# Editing a minibinder against Weaselvirus thioredoxin

The target was thioredoxin from Weaselvirus.

Target sequence: MKTLIVYGQDLDNCVLCRQYEPVVQMLIEEGYEVERIDAFTPEGIANPRNLEYQVMGTPTTIILNDGEYETQFVGARPLSFMHKLLEN

Starting binder sequence: MKVTITFESSGYGQMFMNVFIEDEKGNEASMRVKISYSIDKNGKKSLRRLIFEMSFPEELEDEIIKKIKEIREFLKKLFLN

Co-folded model of the target and the binder:
């Protein structure tokens, strides 16, 4: 089963995060497991996963398959892209 | 369709793959793939990170998806051992 980790930040400070938000919400409504991390809150900065993923910008999406790291990409992506990528 | 691929290595468990795509209509896409791997005590390499930075128009979305899946499969074979 594929799951997602989405790094973002305050929507007022991130145009791409705002563009991506409706896509992420639709994926959640479709039943994808999504964990959200805010890269600039104390909780997000302290997240132990930061050392694993080398997050360099927001939004960033990490895809796990059965808990195993599969793919990671930077930037907002349309729902069509996400569906095509996740259907595998 | 024209596809150009270049590789770079830092020599420290990181590789970069640059992909440029141009179709017959002049649509262009680019992808930079950051590949990180670890080396165990026996010298065996394992894939740690596969990061895609991409820019593409809607017309090249399917080709980009195809390239992501092909690169993922290629790297799985490269790091089988």
């Amino acid at each position: 089963m594929k799951t997602l980790i989405v790094y973002g930040q305050d929507l007022d400070n991130c145009v791409l995060c705002r563009q991506y938000e409706p896509v992420v919400q639709m994926l959640i409504e479709e039943g994808y497991e999504v964990e959200r991390i805010d890269a600039f809150t104390p909780e997000g900065i302290a997240n132990p996963r930061n050392l694993e993923y080398q997050v360099m910008g927001t939004p960033t999406t990490i895809i796990l398959n059965d808990g195993e790291y599969e793919t990671q990409f930077v930037g907002a992506r349309p729902l069509s892209f996400m569906h095509k990528l996740l259907e595998n | 369709m024209k596809v150009t691929i270049t590789f770079e290595s830092s020599g420290y468990g990181q590789m970069f793959m640059n992909v440029f795509i141009e179709d017959e209509k002049g649509n262009e896409a680019s992808m930079r793939v950051k590949i990180s791997y670890s080396i165990d005590k026996n010298g065996k390499k394992s894939l740690r990170r596969l990061i895609f930075e991409m820019s593409f128009p809607e017309e090249l979305e399917d080709e980009i998806i195809k390239k992501i899946k092909e690169i993922r499969e290629f790297l799985k074979k490269l790091f089988l051992n």

All structures and effects on binding described here were computed, not measured.

## Design 1: F56Y

In terms of predicted binding, F56Y was neither a gain nor a loss relative to the parent, the best design so far. The binder's Phe56 sat in a loop against target Phe81, and tyrosine kept that aromatic contact. The added hydroxyl found no target partner, and the starting design remained the parent.

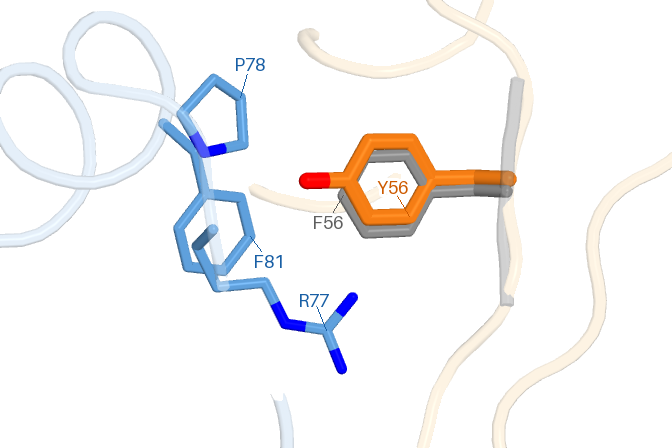
F56Y beside target Arg77, Pro78 and Phe81, with the old side chain in gray, the new one in orange and target residues in blue. In every panel, a dashed line is a polar contact in that particular model; the text goes by what most predictions agree on, which may be fewer bonds.

## Design 2: E61R

Where E61R was made, the binder's predicted affinity fell sharply. Glu61, on the binder's first helix, had hydrogen-bonded to target Ser80, rested against Phe81 and formed a salt bridge with Lys84. With arginine, the complex could not be modelled reliably, plausibly because a positive charge now faced that lysine. The edit was dropped.

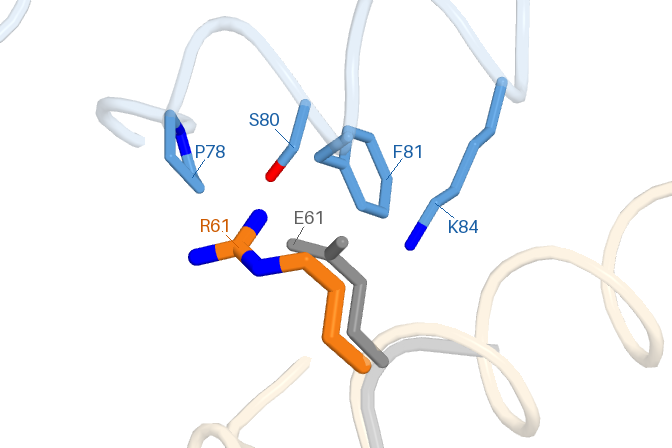
E61R laid onto the parent's pose, near target Ser80, Phe81 and Lys84.

## Design 3: E53D

E53D was predicted to destabilize the complex severely and was not kept. Glu53, on the binder's fourth strand, had no consistent target contact. Aspartate touched target Gln72, but the binder shifted and lost backbone hydrogen bonds to target Tyr69, Gln72 and Val74. Aspartate is a poor strand former, so it may have disturbed the pairing between the two proteins' strands.

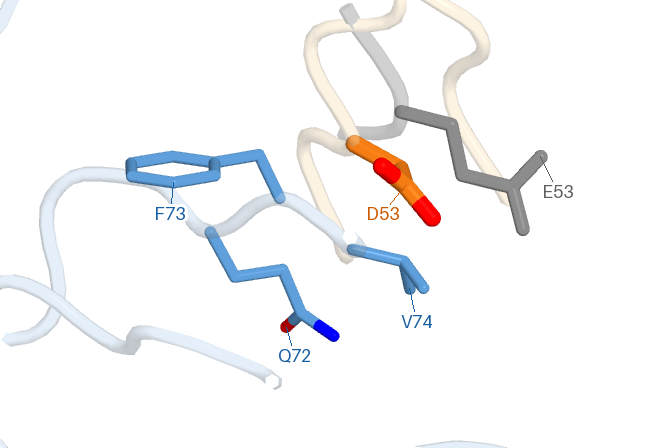
E53D near target Gln72, Phe73 and Val74, with the parent laid onto the new pose.

## Design 4: L50N/K76R

With L50N/K76R, the modelled association with the target seemed to improve. On the binder's fourth strand, Asn50 kept leucine's backbone hydrogen bonds to target Tyr69 and Gln72, while its amide reached Thr71 and the backbone of Glu70. The binder's helical position 76 made no lasting contact as either lysine or arginine. The new polar bonds offered a likely explanation, although this design could not separate the edits. It became the parent.

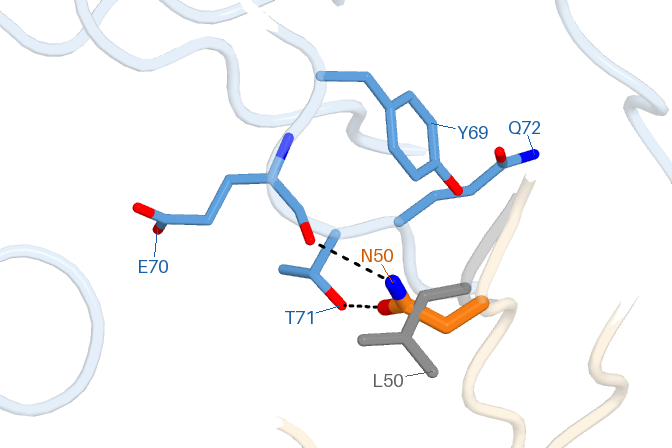
L50N alongside target Tyr69, Glu70, Thr71 and Gln72.

## Design 5: F56I

For predicted binding, F56I was a step backward from the parent. Isoleucine still touched target Phe81, but the binder's Met54 lost a backbone hydrogen bond with target Arg77, and its Ile68 left target Leu85. A branched aliphatic side chain perhaps seated the loop less well than a flat ring. Phe56 stayed.

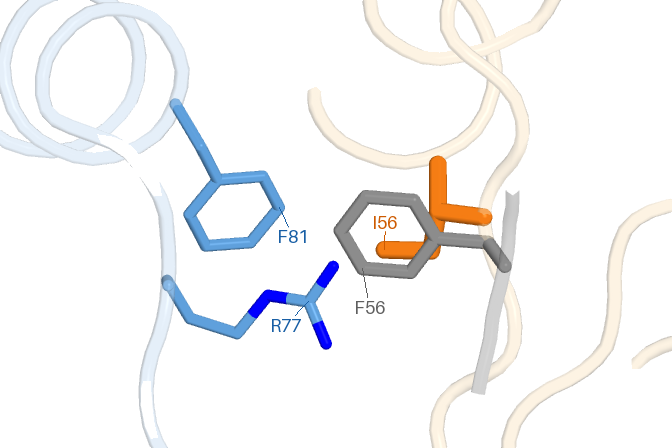
F56I beside target Arg77 and Phe81.

## Design 6: F56D

Where F56D was made, computed affinity dropped steeply, and no dependable binding pose emerged. The edit replaced the binder ring that had covered target Phe81 with a short, charged side chain, probably a poor partner for that nonpolar surface. The parent was unchanged.

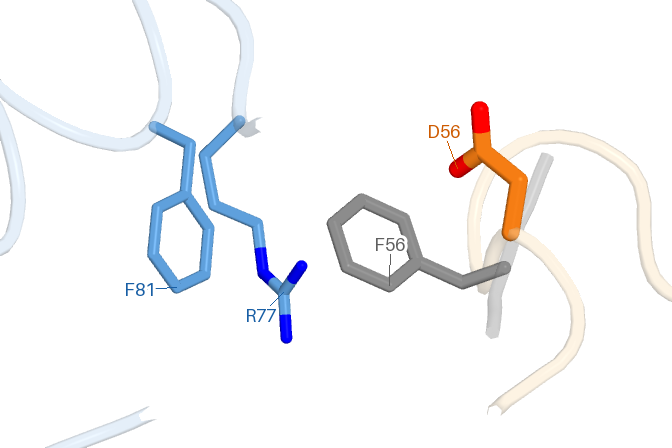
F56D near target Arg77 and Phe81.

## Design 7: E61R

On the L50N/K76R parent, E61R was predicted to weaken the complex greatly. The binder again had no trustworthy placement once the glutamate serving target Ser80 and Lys84 was gone. The earlier edits evidently could not offset the charge reversal, and Glu61 was retained.

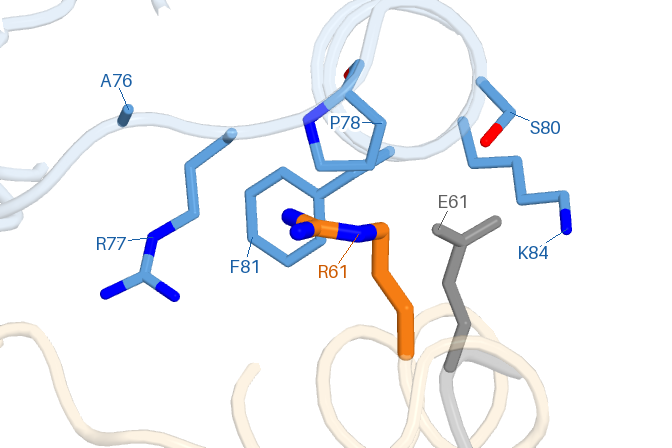
E61R laid onto the parent's pose, near target Pro78, Ser80, Phe81 and Lys84.

## Design 8: F56Y

With F56Y added to L50N/K76R, the predicted association seemed to improve. Tyrosine again lay against target Phe81. The binder's Glu61 gained packing against target Lys84, while its Met54 and Ile68 lost touch with target Phe73 and Leu85, respectively. These mixed changes did not clearly explain why a previously neutral edit now helped. This design became the parent.

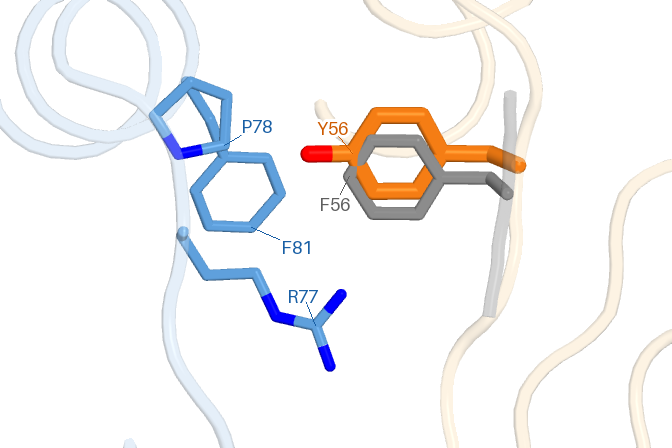
F56Y beside target Arg77, Pro78 and Phe81.

## Design 9: L47W/N50H

In modelled binding, L47W/N50H lost ground to the parent. Both edits lay on the binder's fourth strand, where position 47 only grazed target Tyr69 as either leucine or tryptophan. Asn50, in the current parent's model, simply rested on target Gln72. Histidine hydrogen-bonded to that residue and also reached target Val55, Met56 and Val74.

The wider contact did not account for the loss, though the binder's Asp40 came close to target Glu52, a possible source of repulsion. Neither edit was carried forward.

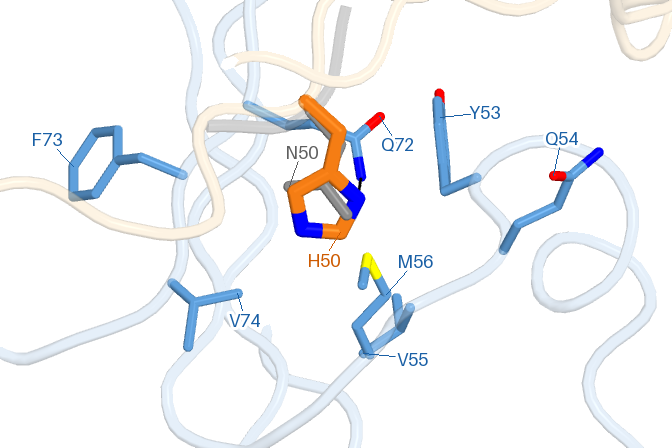
N50H among target Val55, Met56, Gln72 and Val74.

## Design 10: R48K

Where R48K was made, predicted affinity was essentially preserved. Arg48, on the binder's fourth strand, had formed a salt bridge with target Glu52, hydrogen-bonded to its backbone and leaned on Tyr69. Lysine gave up the hydrogen bond, kept the other interactions and added contact with target Tyr53. Either long, positive side chain appeared to serve, and the parent kept Arg48.

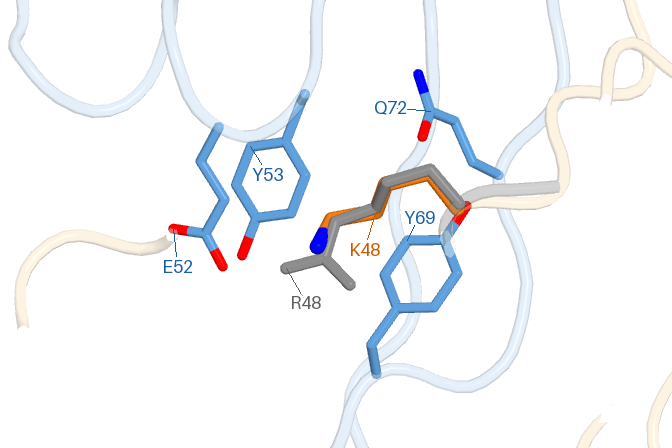
R48K near target Glu52, Tyr53 and Tyr69.

## Design 11: K34I/M54W

K34I/M54W strongly destabilized the modelled complex and was discarded. Lys34, on the binder's third strand, had touched target Met56, while Met54, on the fourth, had fitted against target Arg77 and Phe81. The edited binder had no convincing pose. A rigid indole may have been too bulky for the flexible methionine's place, but either edit could have been responsible.

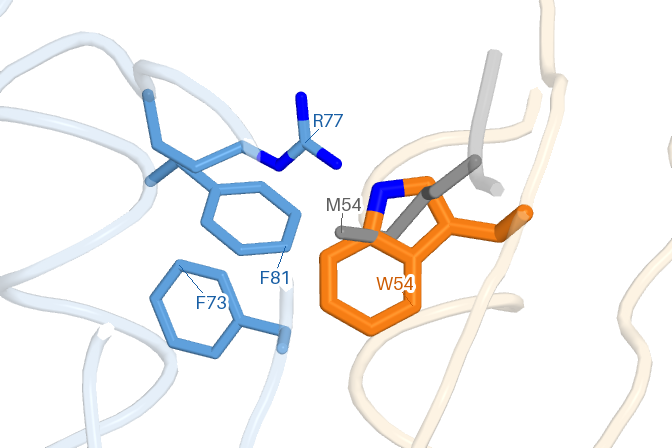
M54W near target Phe73, Arg77 and Phe81.

## Design 12: D62R/K69Y

With D62R/K69Y, the computed association seemed to deteriorate badly. On the binder's first helix, Asp62 had formed a salt bridge with target Lys84, and arginine put a like charge there instead. The binder's Lys69 had hydrogen-bonded to the backbone of target Lys84 and Glu87 and lain against Leu85. Tyrosine lost the Glu87 bond and gained contact with Asn88. Repulsion was a plausible cause, though it was not isolated. Both edits were dropped.

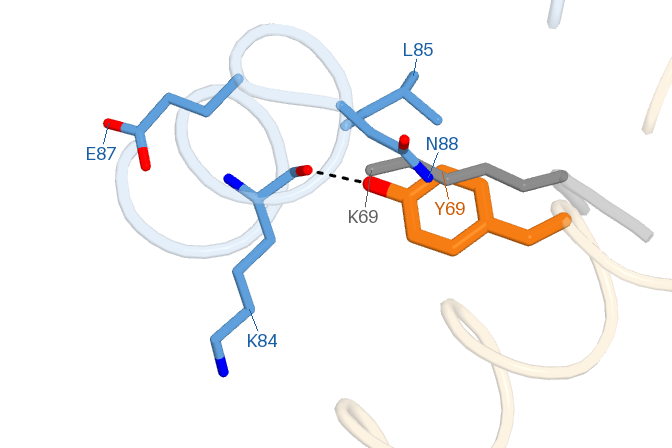
K69Y near target Lys84, Leu85, Glu87 and Asn88.

## Design 13: D62W/K69L

In terms of expected binding, D62W/K69L was a large step backward. The binder's Trp62 lay against target Lys84 and Asn88 but could form no salt bridge. Its Leu69 touched only Asn88, without the lysine's hydrogen bonds, and its Glu61 lost hold of target Ser80. Together, the hydrophobic replacements seemed ill suited to this polar end of the target helix, and the parent stood.

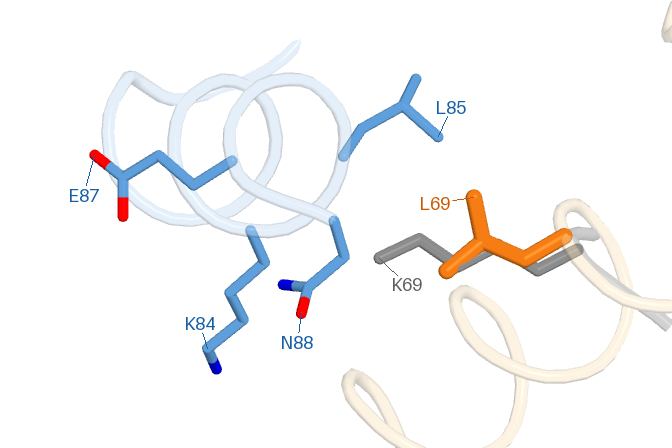
K69L near target Lys84, Leu85, Glu87 and Asn88.

## Design 14: E61W

Where E61W was made, predicted affinity slipped. The binder's tryptophan spread over target Pro78, Ser80, Phe81 and Lys84, but glutamate's hydrogen bond and salt bridge disappeared. The broad packing may have partly compensated, since the loss was smaller than with arginine. Glu61 remained.

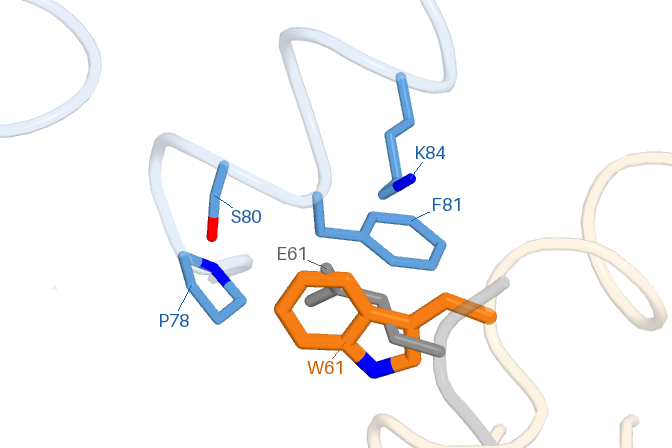
E61W against target Pro78, Ser80, Phe81 and Lys84.

## Design 15: R48E/Y56W

R48E/Y56W was predicted to destabilize the complex drastically, leaving the binder's position uncertain. One edit turned the binder's salt-bridge partner for target Glu52 into a like charge, and the other enlarged the ring facing target Phe81. Repulsion, crowding or both could have been the cause. Neither edit was kept.

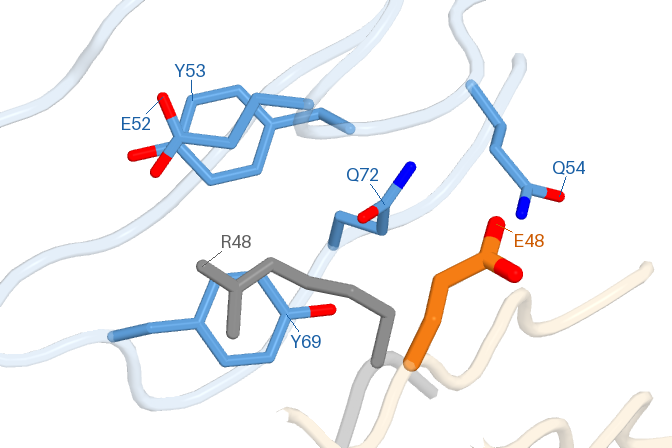
R48E near target Glu52, Tyr53 and Tyr69.

## Design 16: N50L

With N50L, the modelled association seemed to weaken greatly. In place of asparagine's packing on target Gln72, the restored leucine made the starting design's backbone hydrogen bonds to target Tyr69 and Gln72. Meanwhile, the binder's Arg48 lost its hold on target Tyr69 and the Glu52 backbone, and its Lys34 left target Met56.

Asparagine may therefore have favored a different alignment of the binder strand. This single edit showed that Asn50 mattered in this parent, and it stayed.

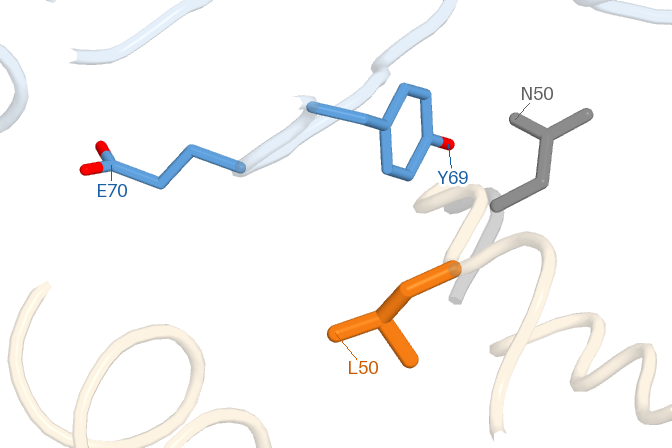
N50L near target Tyr69 and Glu70, with the parent laid onto the new pose.

## Design 17: E61A

In predicted binding, E61A fell far behind the parent. Alanine was too short to stay in contact with target Ser80, Phe81 or Lys84, and the binder's Ile68 also came away from Phe81. Since alanine brought neither repulsion nor bulk, the result suggested that glutamate's own interactions were valuable. The edit was set aside.

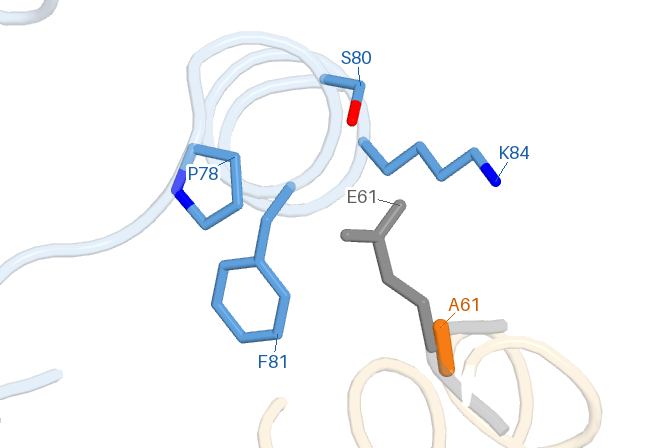
E61A near target Ser80, Phe81 and Lys84.

## Design 18: R49Y

Where R49Y was made, the binder's predicted affinity climbed. Arg49, on the binder's fourth strand, had lain against target Tyr69 and bonded to it through the backbone. Tyrosine kept both interactions, extended the packing to target Glu70 and hydrogen-bonded to that residue's backbone. The binder's Arg76 also gained a hydrogen bond to the target Tyr69 backbone. A ring with a polar tip apparently suited this strand edge, and the edit was kept.

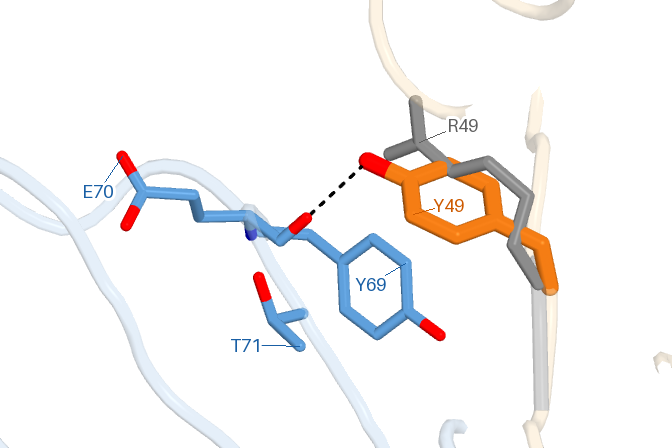
R49Y alongside target Tyr69, Glu70 and Thr71.

## The best design: R49Y/L50N/F56Y/K76R

Design 18 was the best overall. Its predicted binding was far better than that of the starting design, and its interface was modelled with confidence.

Final binder sequence: MKVTITFESSGYGQMFMNVFIEDEKGNEASMRVKISYSIDKNGKKSLRYNIFEMSYPEELEDEIIKKIKEIREFLRKLFLN

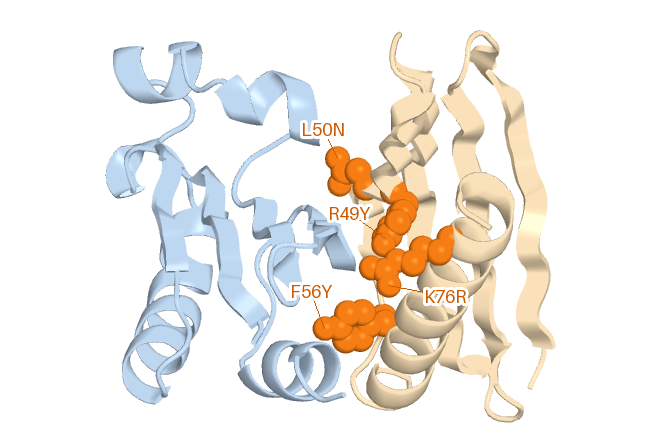
The final complex, with the target in pale blue, the binder in pale orange and side chains that differ from the start as orange spheres.

## What the target wants from a binder

The predictions favored a binder strand paired with the target's Tyr69 to Val74 strand. In the best design, binder Ile51 made the backbone hydrogen bonds to Gln72 and Val74, supported by tyrosine at position 49 and asparagine at 50. Arginine or lysine at binder position 48 complemented target Glu52. Leucine at 50 and aspartate at 53 were disfavored.

Around target Phe81, the models favored an aromatic ring at binder position 56, with tyrosine best in the later background and isoleucine and aspartate both poorer than phenylalanine. The binder's Met54, Ile65 and Ile68 completed this hydrophobic patch, although none was tested alone.

At target Ser80 and Lys84, the clearest predicted preference was for glutamate at binder position 61, where reversed charge, truncation and aromatic bulk were all costly. Paired edits also supported keeping the binder's Asp62 and Lys69. Overall, the predictions favored preserving these polar interactions and avoiding both like charges near target Lys84 or Glu52 and hydrophobic replacements for the salt bridges.